The target is a phycobilisome polypeptide from an unclassified Synechococcus, possibly a single domain of it.

Target sequence: MQSKEIQKLCEQAQVCGLQHNHHIPEELRKRINIADTSKQQLCPDDVNQICRWSGTDPSAIAALQEAAEHLVNQTKTQLIKNHPELILPGGGLHPEQRAEACWRDCWNFLRVCIYAVASSCPHCTDDEGMKAVRALYAFMAVPMHGMNLALETLEELCKTRLDATSNRKEAECAQQAFQHMREQLNQTSMNSC

Starting antibody Fv: VH: EVQLLESGGGLVQPGGSLRLSCAASGFTIFNVPMNWVRQAPGKGLEWVSSIASFGDTTYYADSVKGRFTISRDNSKNTLYLQMNSLRAEDTAVYYCAGEPTFSFADVWGQGTTVTVSS VL: DIQMTQSPSSLSASVGDRVTITCRSSQRVEGYYNWYQQKPGKAPKLLIFVAFVLQSGVPSRFRGSGSETDFTLTISGLQPEDSATYYCQQDLTSPLTFGGGTKVEIK

Structure prediction before any mutation:
């Protein structure tokens, strides 16, 4: 019964670590940090500045941001259609509160993935922030099978969209970013408590 | 600043209709499960309806099924409750609210009053 | 449907007292229940979610505890501003039912 410890983990939990990546110019790191702190997408100015530096296509980033909510909805719909057992009693996305947390987390991971693609930096996570996320997932008994299927579905939807517009560099970066985020999320460092 | 503001309440006769609105600012209602909760005069809180995040899945209390419809317009960032075939027992203050989660602050509007009487 | 039975319906206590409010669910809710505080003329305010986690900004004198179907809200060292009505709610499954409420008055 460690209410204060759980509250502290909620405050520490963070996906994005790009604000600490010194390969990114300081002024761009500050813009990413402002967006991440408020849990917002990149504004058009930031997209343009970051993409100019990284050599990525700002139109592809803008389009991905415009589609982001729809992509999470597609992930939700496809996962429930293809794996209906997940939302039944005993499934990884049951009860309904657990499913809602999964969609929220898909949104948060996609947001950070978009920052990663814009900056061409797929190793986009904060080590300490992800340690707190893993601890919260362990406390919540998040069934990683369901969460991993959701993130894999979202990864494929993002890659397919970018491939369809011939943004192969951006598509590869998105794939690498999702793979990295899943690796960080699935570390067995829960024994490091 | 995260806020919810209800409107559209008023006095209506039994059998009538009203549409409640809940305008959200500071967050996107599509990304958050949203609820209507009501409170009759001198009574406790009663959940009325929910709409899930990222989709169109809706839920209703048995007392309102078939009469009330929850919806949202994402372009206006506004939640709605269409109330038809109103009855005296629907008289209450109606609140819109976001569901509590680890990642979201609990958000409630001030409420809007619906009075159903002859 | 999961029914939430809350007791007492009202209580009166002095500043500094320890106050306990209980809630019982008709089915196991797996820790998916919340506590709300409501002052007259105001919207409810979340105090505790997922059984025992304090919402940010809630004083540490509030504590949630309980088992599979029996839950308590404890206020240790009651303050004048704690005069309100308290509600439990389960959010495991729809309908997201509330308890009947407990009015806490300061003597």

Every structure and every effect on binding described here comes from computation rather than experiment.

Introduced into CDR-H2, H:p.Ala52Gly gives a predicted affinity that is essentially conserved. (H: and L: mark the binder's heavy and light chains, unprefixed residues are the target's, and each chain is numbered sequentially.) Alanine only grazes Lys76 and Glu100, and glycine grazes just Glu100, so the methyl group seems to contribute little. The starting sequence remains the working design.

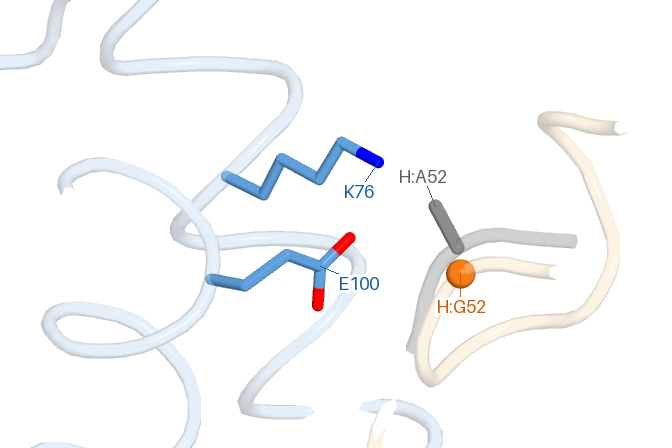
H:p.Ala52Gly beside Lys76 and Glu100, with the old side chain in gray, the new in orange and target residues in blue. These views use one predicted model apiece and draw its polar contacts as dashes; only those that persist from model to model count as bonds in the text.

The variant combining H:p.Phe30Leu, H:p.Ser53Tyr and H:p.Thr101Ser, one swap in each heavy-chain CDR, has a far lower modelled affinity than the working design. H:Phe30 had rested against Glu69 and Asn73, H:Ser53 had hydrogen-bonded to Lys76 and Glu100, and H:Thr101 had brushed Gln97 and Arg104. Tyrosine may be too large for the serine's place, but the variant cannot be positioned reliably, so the cause stays uncertain.

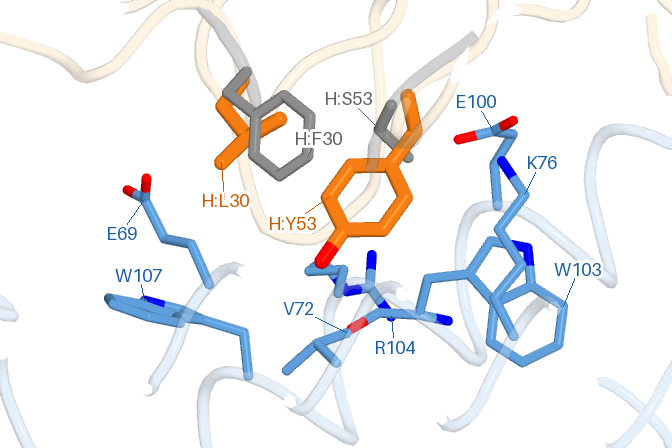
H:p.Ser53Tyr and H:p.Phe30Leu, overlaid on the working design's pose, near Glu69, Lys76, Glu100 and Trp103.

The computed outcome for L:p.Phe52Ile in CDR-L2, relative to the working design, is a gain. Phenylalanine lay against Gln2, Ser3 and Phe139. Isoleucine keeps the backbone hydrogen bond to Ser3 and nestles against Ile6 and Phe139, suggesting that a compact, branched side chain suits this hydrophobic patch. The swap is carried forward.

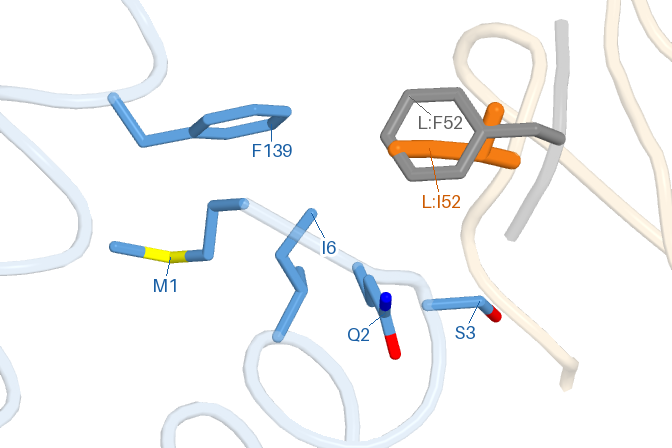
L:p.Phe52Ile with Gln2, Ser3, Ile6 and Phe139.

Placed in CDR-H2, H:p.Ser53Asn severely compromises predicted affinity. Serine bonds to Lys76 through its backbone and to Glu100 through both backbone and side chain. Asparagine keeps the Lys76 bond but bonds to the backbone of Glu100 and presses against that residue and Trp103, while CDR-H1 loses some packing. The site probably needs a small hydroxyl, and polarity alone is not enough.

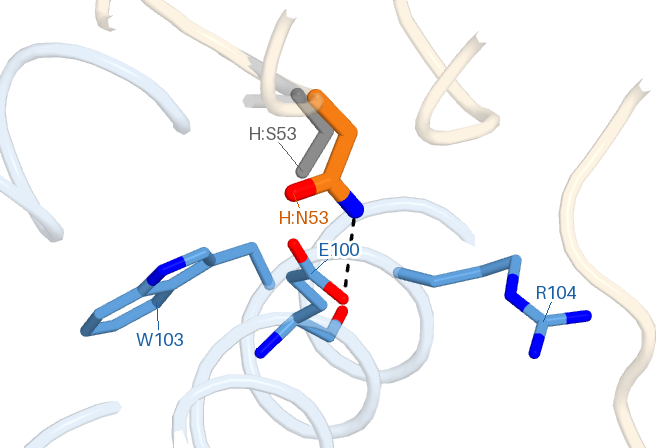
H:p.Ser53Asn with Glu100, Trp103 and Arg104.

The L:p.Ile52Leu variant's expected affinity is lower than that of the working design. Leucine retains the Ser3 bond and the Phe139 contact but, like the original phenylalanine, does not pack against Ile6. As leucine and isoleucine are isomers, the position of the branch appears to matter.

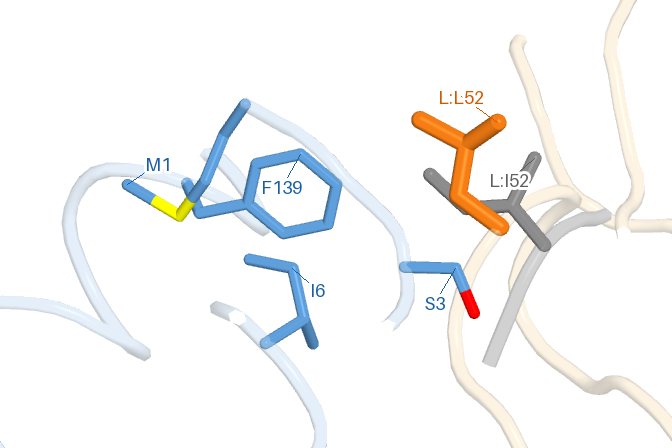
L:p.Ile52Leu with Ser3, Ile6 and Phe139.

For H:p.Gly26Gln in CDR-H1, the predicted result is a loss. Both residues merely skim Gln40, so direct contacts do not explain it. Further along the loop, H:Phe30 trades Asn73 for Trp107 and H:Asn31 stops packing against Glu69, hinting that the glycine helps set the loop's shape.

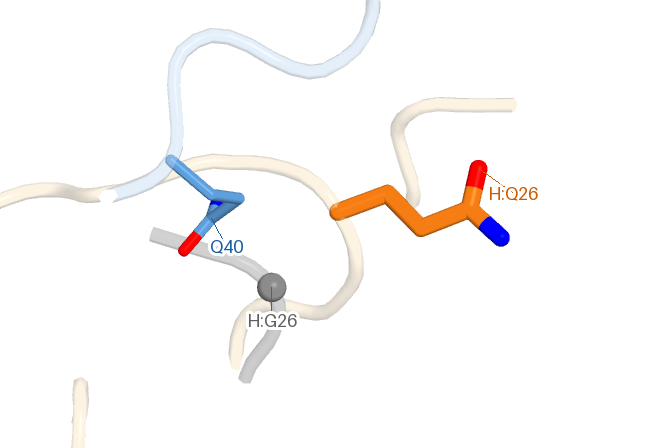
H:p.Gly26Gln beside Gln40.

Introduced together, H:p.Ala52Leu, H:p.Phe102Leu and L:p.Leu92Ala improve computed affinity. H:Leu52 packs against Glu96 and Glu100, where alanine made only glancing contact. In CDR-H3, H:Leu102 reaches both Cys10 and Met140, whereas phenylalanine was resting on Met140 alone. In CDR-L3, L:Ala92 keeps the Pro95 contact and adds backbone-to-backbone hydrogen bonds with Glu96 and Gln97, perhaps because a smaller side chain lets the loops approach. The credit cannot be divided, and all three swaps enter the working design.

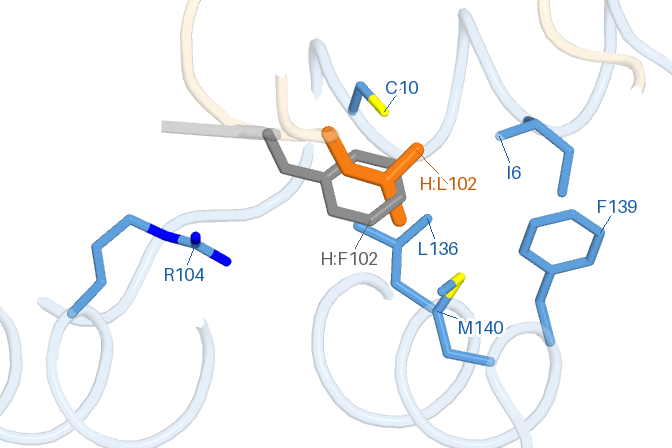
H:p.Phe102Leu among Ile6, Cys10, Leu136, Phe139 and Met140.

The modelled affinity of the H:p.Asn31Thr variant is about the same as that of the working design. This CDR-H1 asparagine lightly touches Arg104 and Trp107, while threonine settles against the Trp107 ring. The added contact brings no evident benefit, and the swap is not adopted on its own.

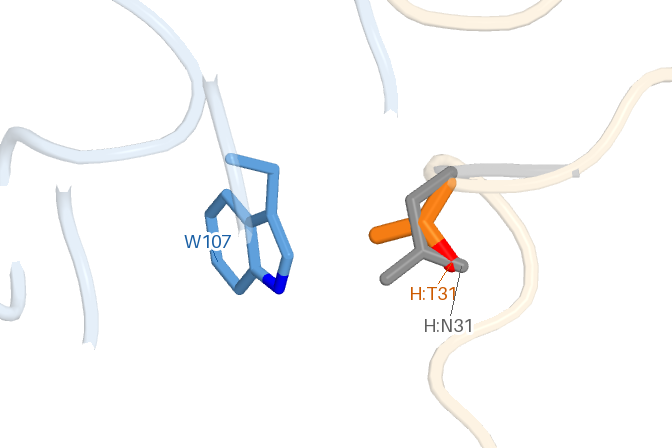
H:p.Asn31Thr beside Trp107.

The predicted outcome for H:p.Asn31Thr joined by the CDR-H3 swaps H:p.Glu99Thr and H:p.Ser103Asp is a gain. H:Thr31 again meets Trp107, and H:Thr99, like the glutamate, only grazes Gln97. H:Asp103 exchanges serine's hydrogen bond to Arg104 for a salt bridge with Lys39. Since H:Thr31 alone was neutral, the benefit probably involves CDR-H3, through the new charge pair, the removal of a poorly engaged glutamate, or both. All three swaps are kept.

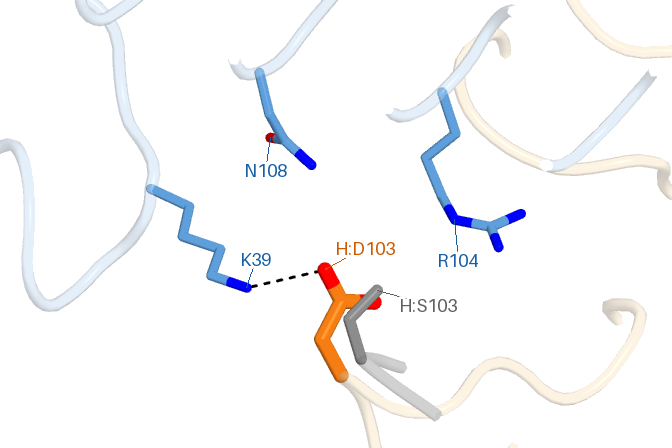
H:p.Ser103Asp with Lys39, Arg104 and Asn108.

Applied together, H:p.Ser53Val, L:p.Tyr32Arg and L:p.Val50Gln leave expected affinity badly compromised. H:Val53 packs against Glu100 and Trp103 but lacks the hydroxyl bond to Glu100 and loses the Lys76 bond. In CDR-L1, tyrosine had spread across Pro95, Gln97, Arg98 and Met140, whereas arginine scarcely reaches Gln97. L:Gln50 preserves valine's Met140 contact, though with a polar group. Either the lost hydrogen bonds or the lost aromatic surface could account for the decline.

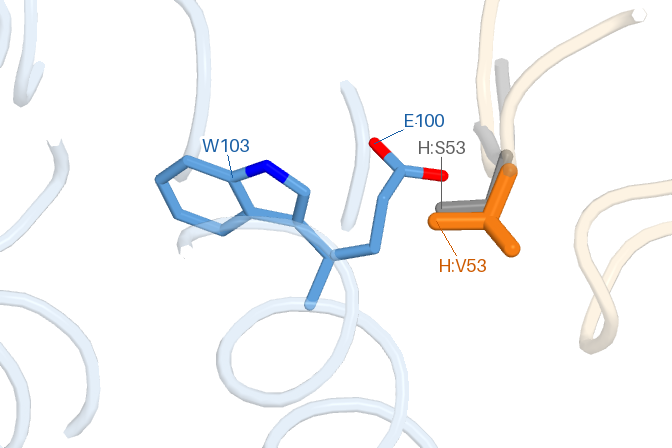
H:p.Ser53Val with Glu100 and Trp103.

The variant carrying H:p.Leu52His, H:p.Leu102Glu and L:p.Ala92Val is predicted to bind far more weakly than the working design. H:His52 keeps leucine's packing and adds a hydrogen bond to Glu100. H:Glu102 forms a salt bridge with Arg104 but gives up Met140, and L:Val92 loses the backbone bonds to Glu96 and Gln97. The new polar links apparently cannot offset a charge in a hydrophobic site, a bulkier CDR-L3, or the two combined.

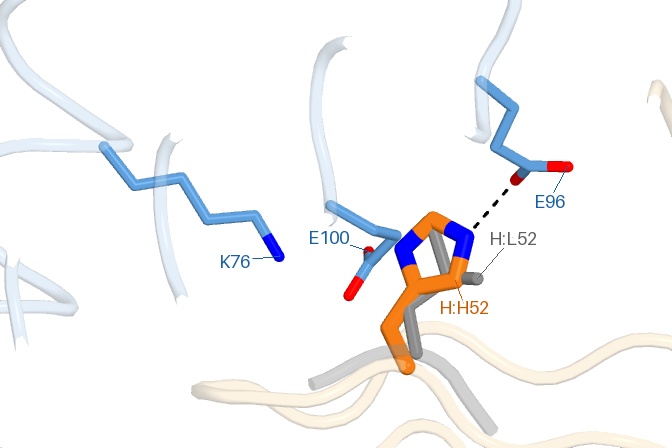
H:p.Leu52His with Lys76, Glu96 and Glu100.

For H:p.Pro33Tyr, H:p.Gly55His and H:p.Leu102Thr together, the computed outcome is a large loss. H:Tyr33 retains proline's Glu100 contact and bonds to Glu96, and H:His55 leans on Lys76, where glycine only skimmed Asn73. However, neighboring H:Phe54 loses its Glu69 packing and Lys76 bond, and the shorter H:Thr102 holds Cys10 but not Met140. Replacing proline and glycine may also disturb the loops, though no swap is isolated.

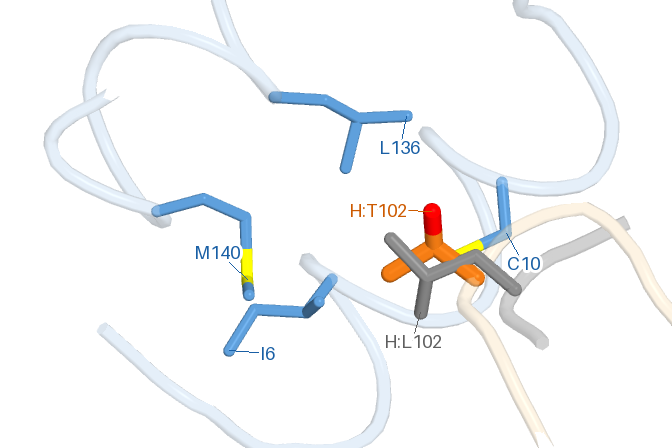
H:p.Leu102Thr among Ile6, Cys10, Leu136 and Met140.

Introduced as a set, H:p.Thr99Arg, L:p.Val53Glu and L:p.Ser94Leu sharply reduce modelled affinity. H:Arg99 goes beyond threonine's light touch, bonding to Gln97 and forming a salt bridge with Glu96. Yet L:Leu94 lacks serine's side-chain bond to Glu96, and H:Tyr59 loses its hold on the same residue. In CDR-L2, L:Glu53 bonds to Ser3 and keeps Ile6 but leaves Phe139. A disrupted network around Glu96 and a charge on the hydrophobic patch are both plausible causes.

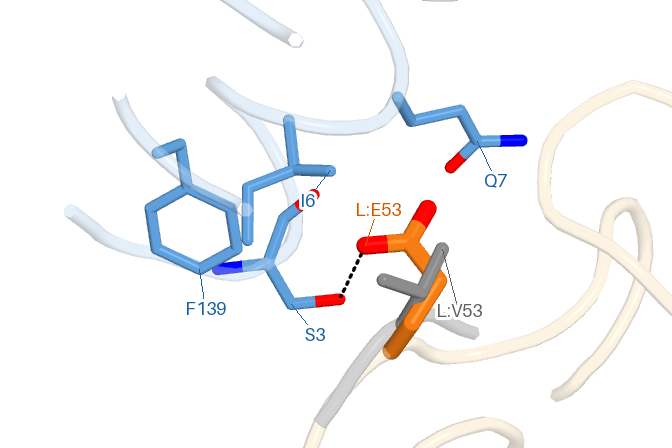
L:p.Val53Glu with Ser3, Ile6, Gln7 and Phe139.

The variant with H:p.Thr31Leu, H:p.Phe54Leu and L:p.Asp91His has a lower predicted affinity than the working design. H:Leu31 keeps the Trp107 contact, and L:His91 packs against Gln97, which aspartate only brushed. H:Leu54 touches Val72, Asn73, Lys76 and Trp103 but loses phenylalanine's reach to Glu69 and Trp107, and the backbone bonds from H:Ser53 and H:Phe54 to Lys76 disappear. The missing ring is a likely contributor, despite new salt bridges elsewhere to Lys76 and Glu69.

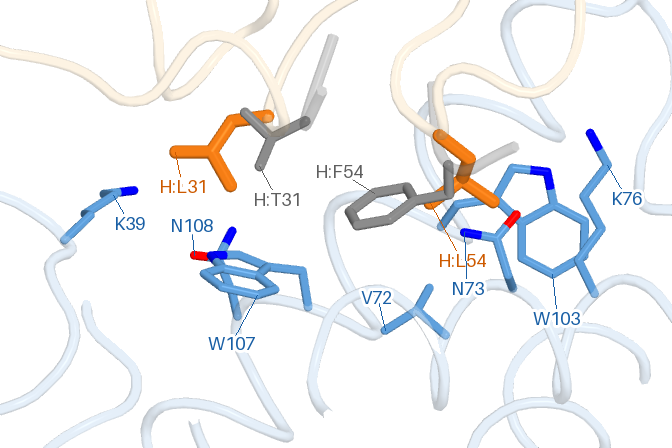
H:p.Phe54Leu and H:p.Thr31Leu with Val72, Asn73, Lys76, Trp103 and Trp107.

The best design overall carries H:p.Asn31Thr, H:p.Ala52Leu, H:p.Glu99Thr, H:p.Phe102Leu, H:p.Ser103Asp, L:p.Phe52Ile and L:p.Leu92Ala. Its interface is modelled with confidence, and it is predicted to bind far better than the starting antibody.

Final sequence: VH: EVQLLESGGGLVQPGGSLRLSCAASGFTIFTVPMNWVRQAPGKGLEWVSSILSFGDTTYYADSVKGRFTISRDNSKNTLYLQMNSLRAEDTAVYYCAGTPTLDFADVWGQGTTVTVSS VL: DIQMTQSPSSLSASVGDRVTITCRSSQRVEGYYNWYQQKPGKAPKLLIFVAIVLQSGVPSRFRGSGSETDFTLTISGLQPEDSATYYCQQDATSPLTFGGGTKVEIK

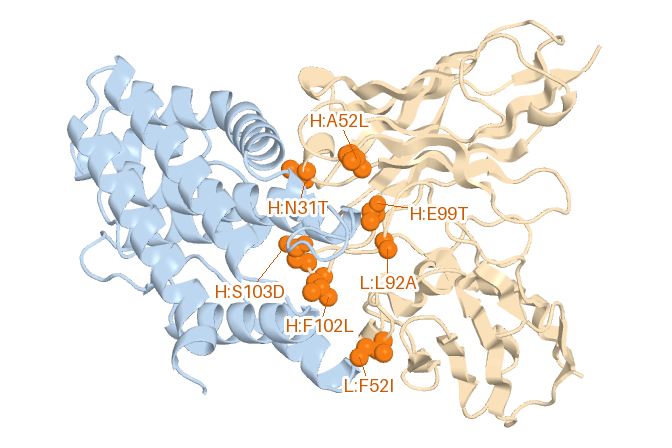
The whole final complex, with the target in pale blue, the binder in pale orange and the side chains that differ from the start as orange spheres.

Against this target, the predictions favor branched hydrophobic side chains on the patch formed by Ile6, Cys10, Phe139 and Met140, supplied by L:Ile52, L:Val53 and H:Leu102. They favor aromatic rings on the broader surfaces, with H:Phe54 spanning Val72, Trp103 and Trp107 and L:Tyr32 covering Pro95, Gln97 and Arg98. Small residues suit the close approaches: H:Ser53 bonds to Glu100, while L:Ala92 and L:Ser94 engage the stretch from Pro95 to Gln97. H:Leu52 and H:Tyr59 add packing at Glu96, and H:Asp103 supplies an acid for Lys39.

The predictions argue against enlarging H:Ser53 or replacing H:Gly26 with glutamine. Less certainly, since the swaps came in groups, they disfavor losing either aromatic ring, enlarging L:Ala92, or placing polar side chains at H:102 or L:53. An added salt bridge or hydrogen bond does not appear to repay the loss of well-fitted existing contacts.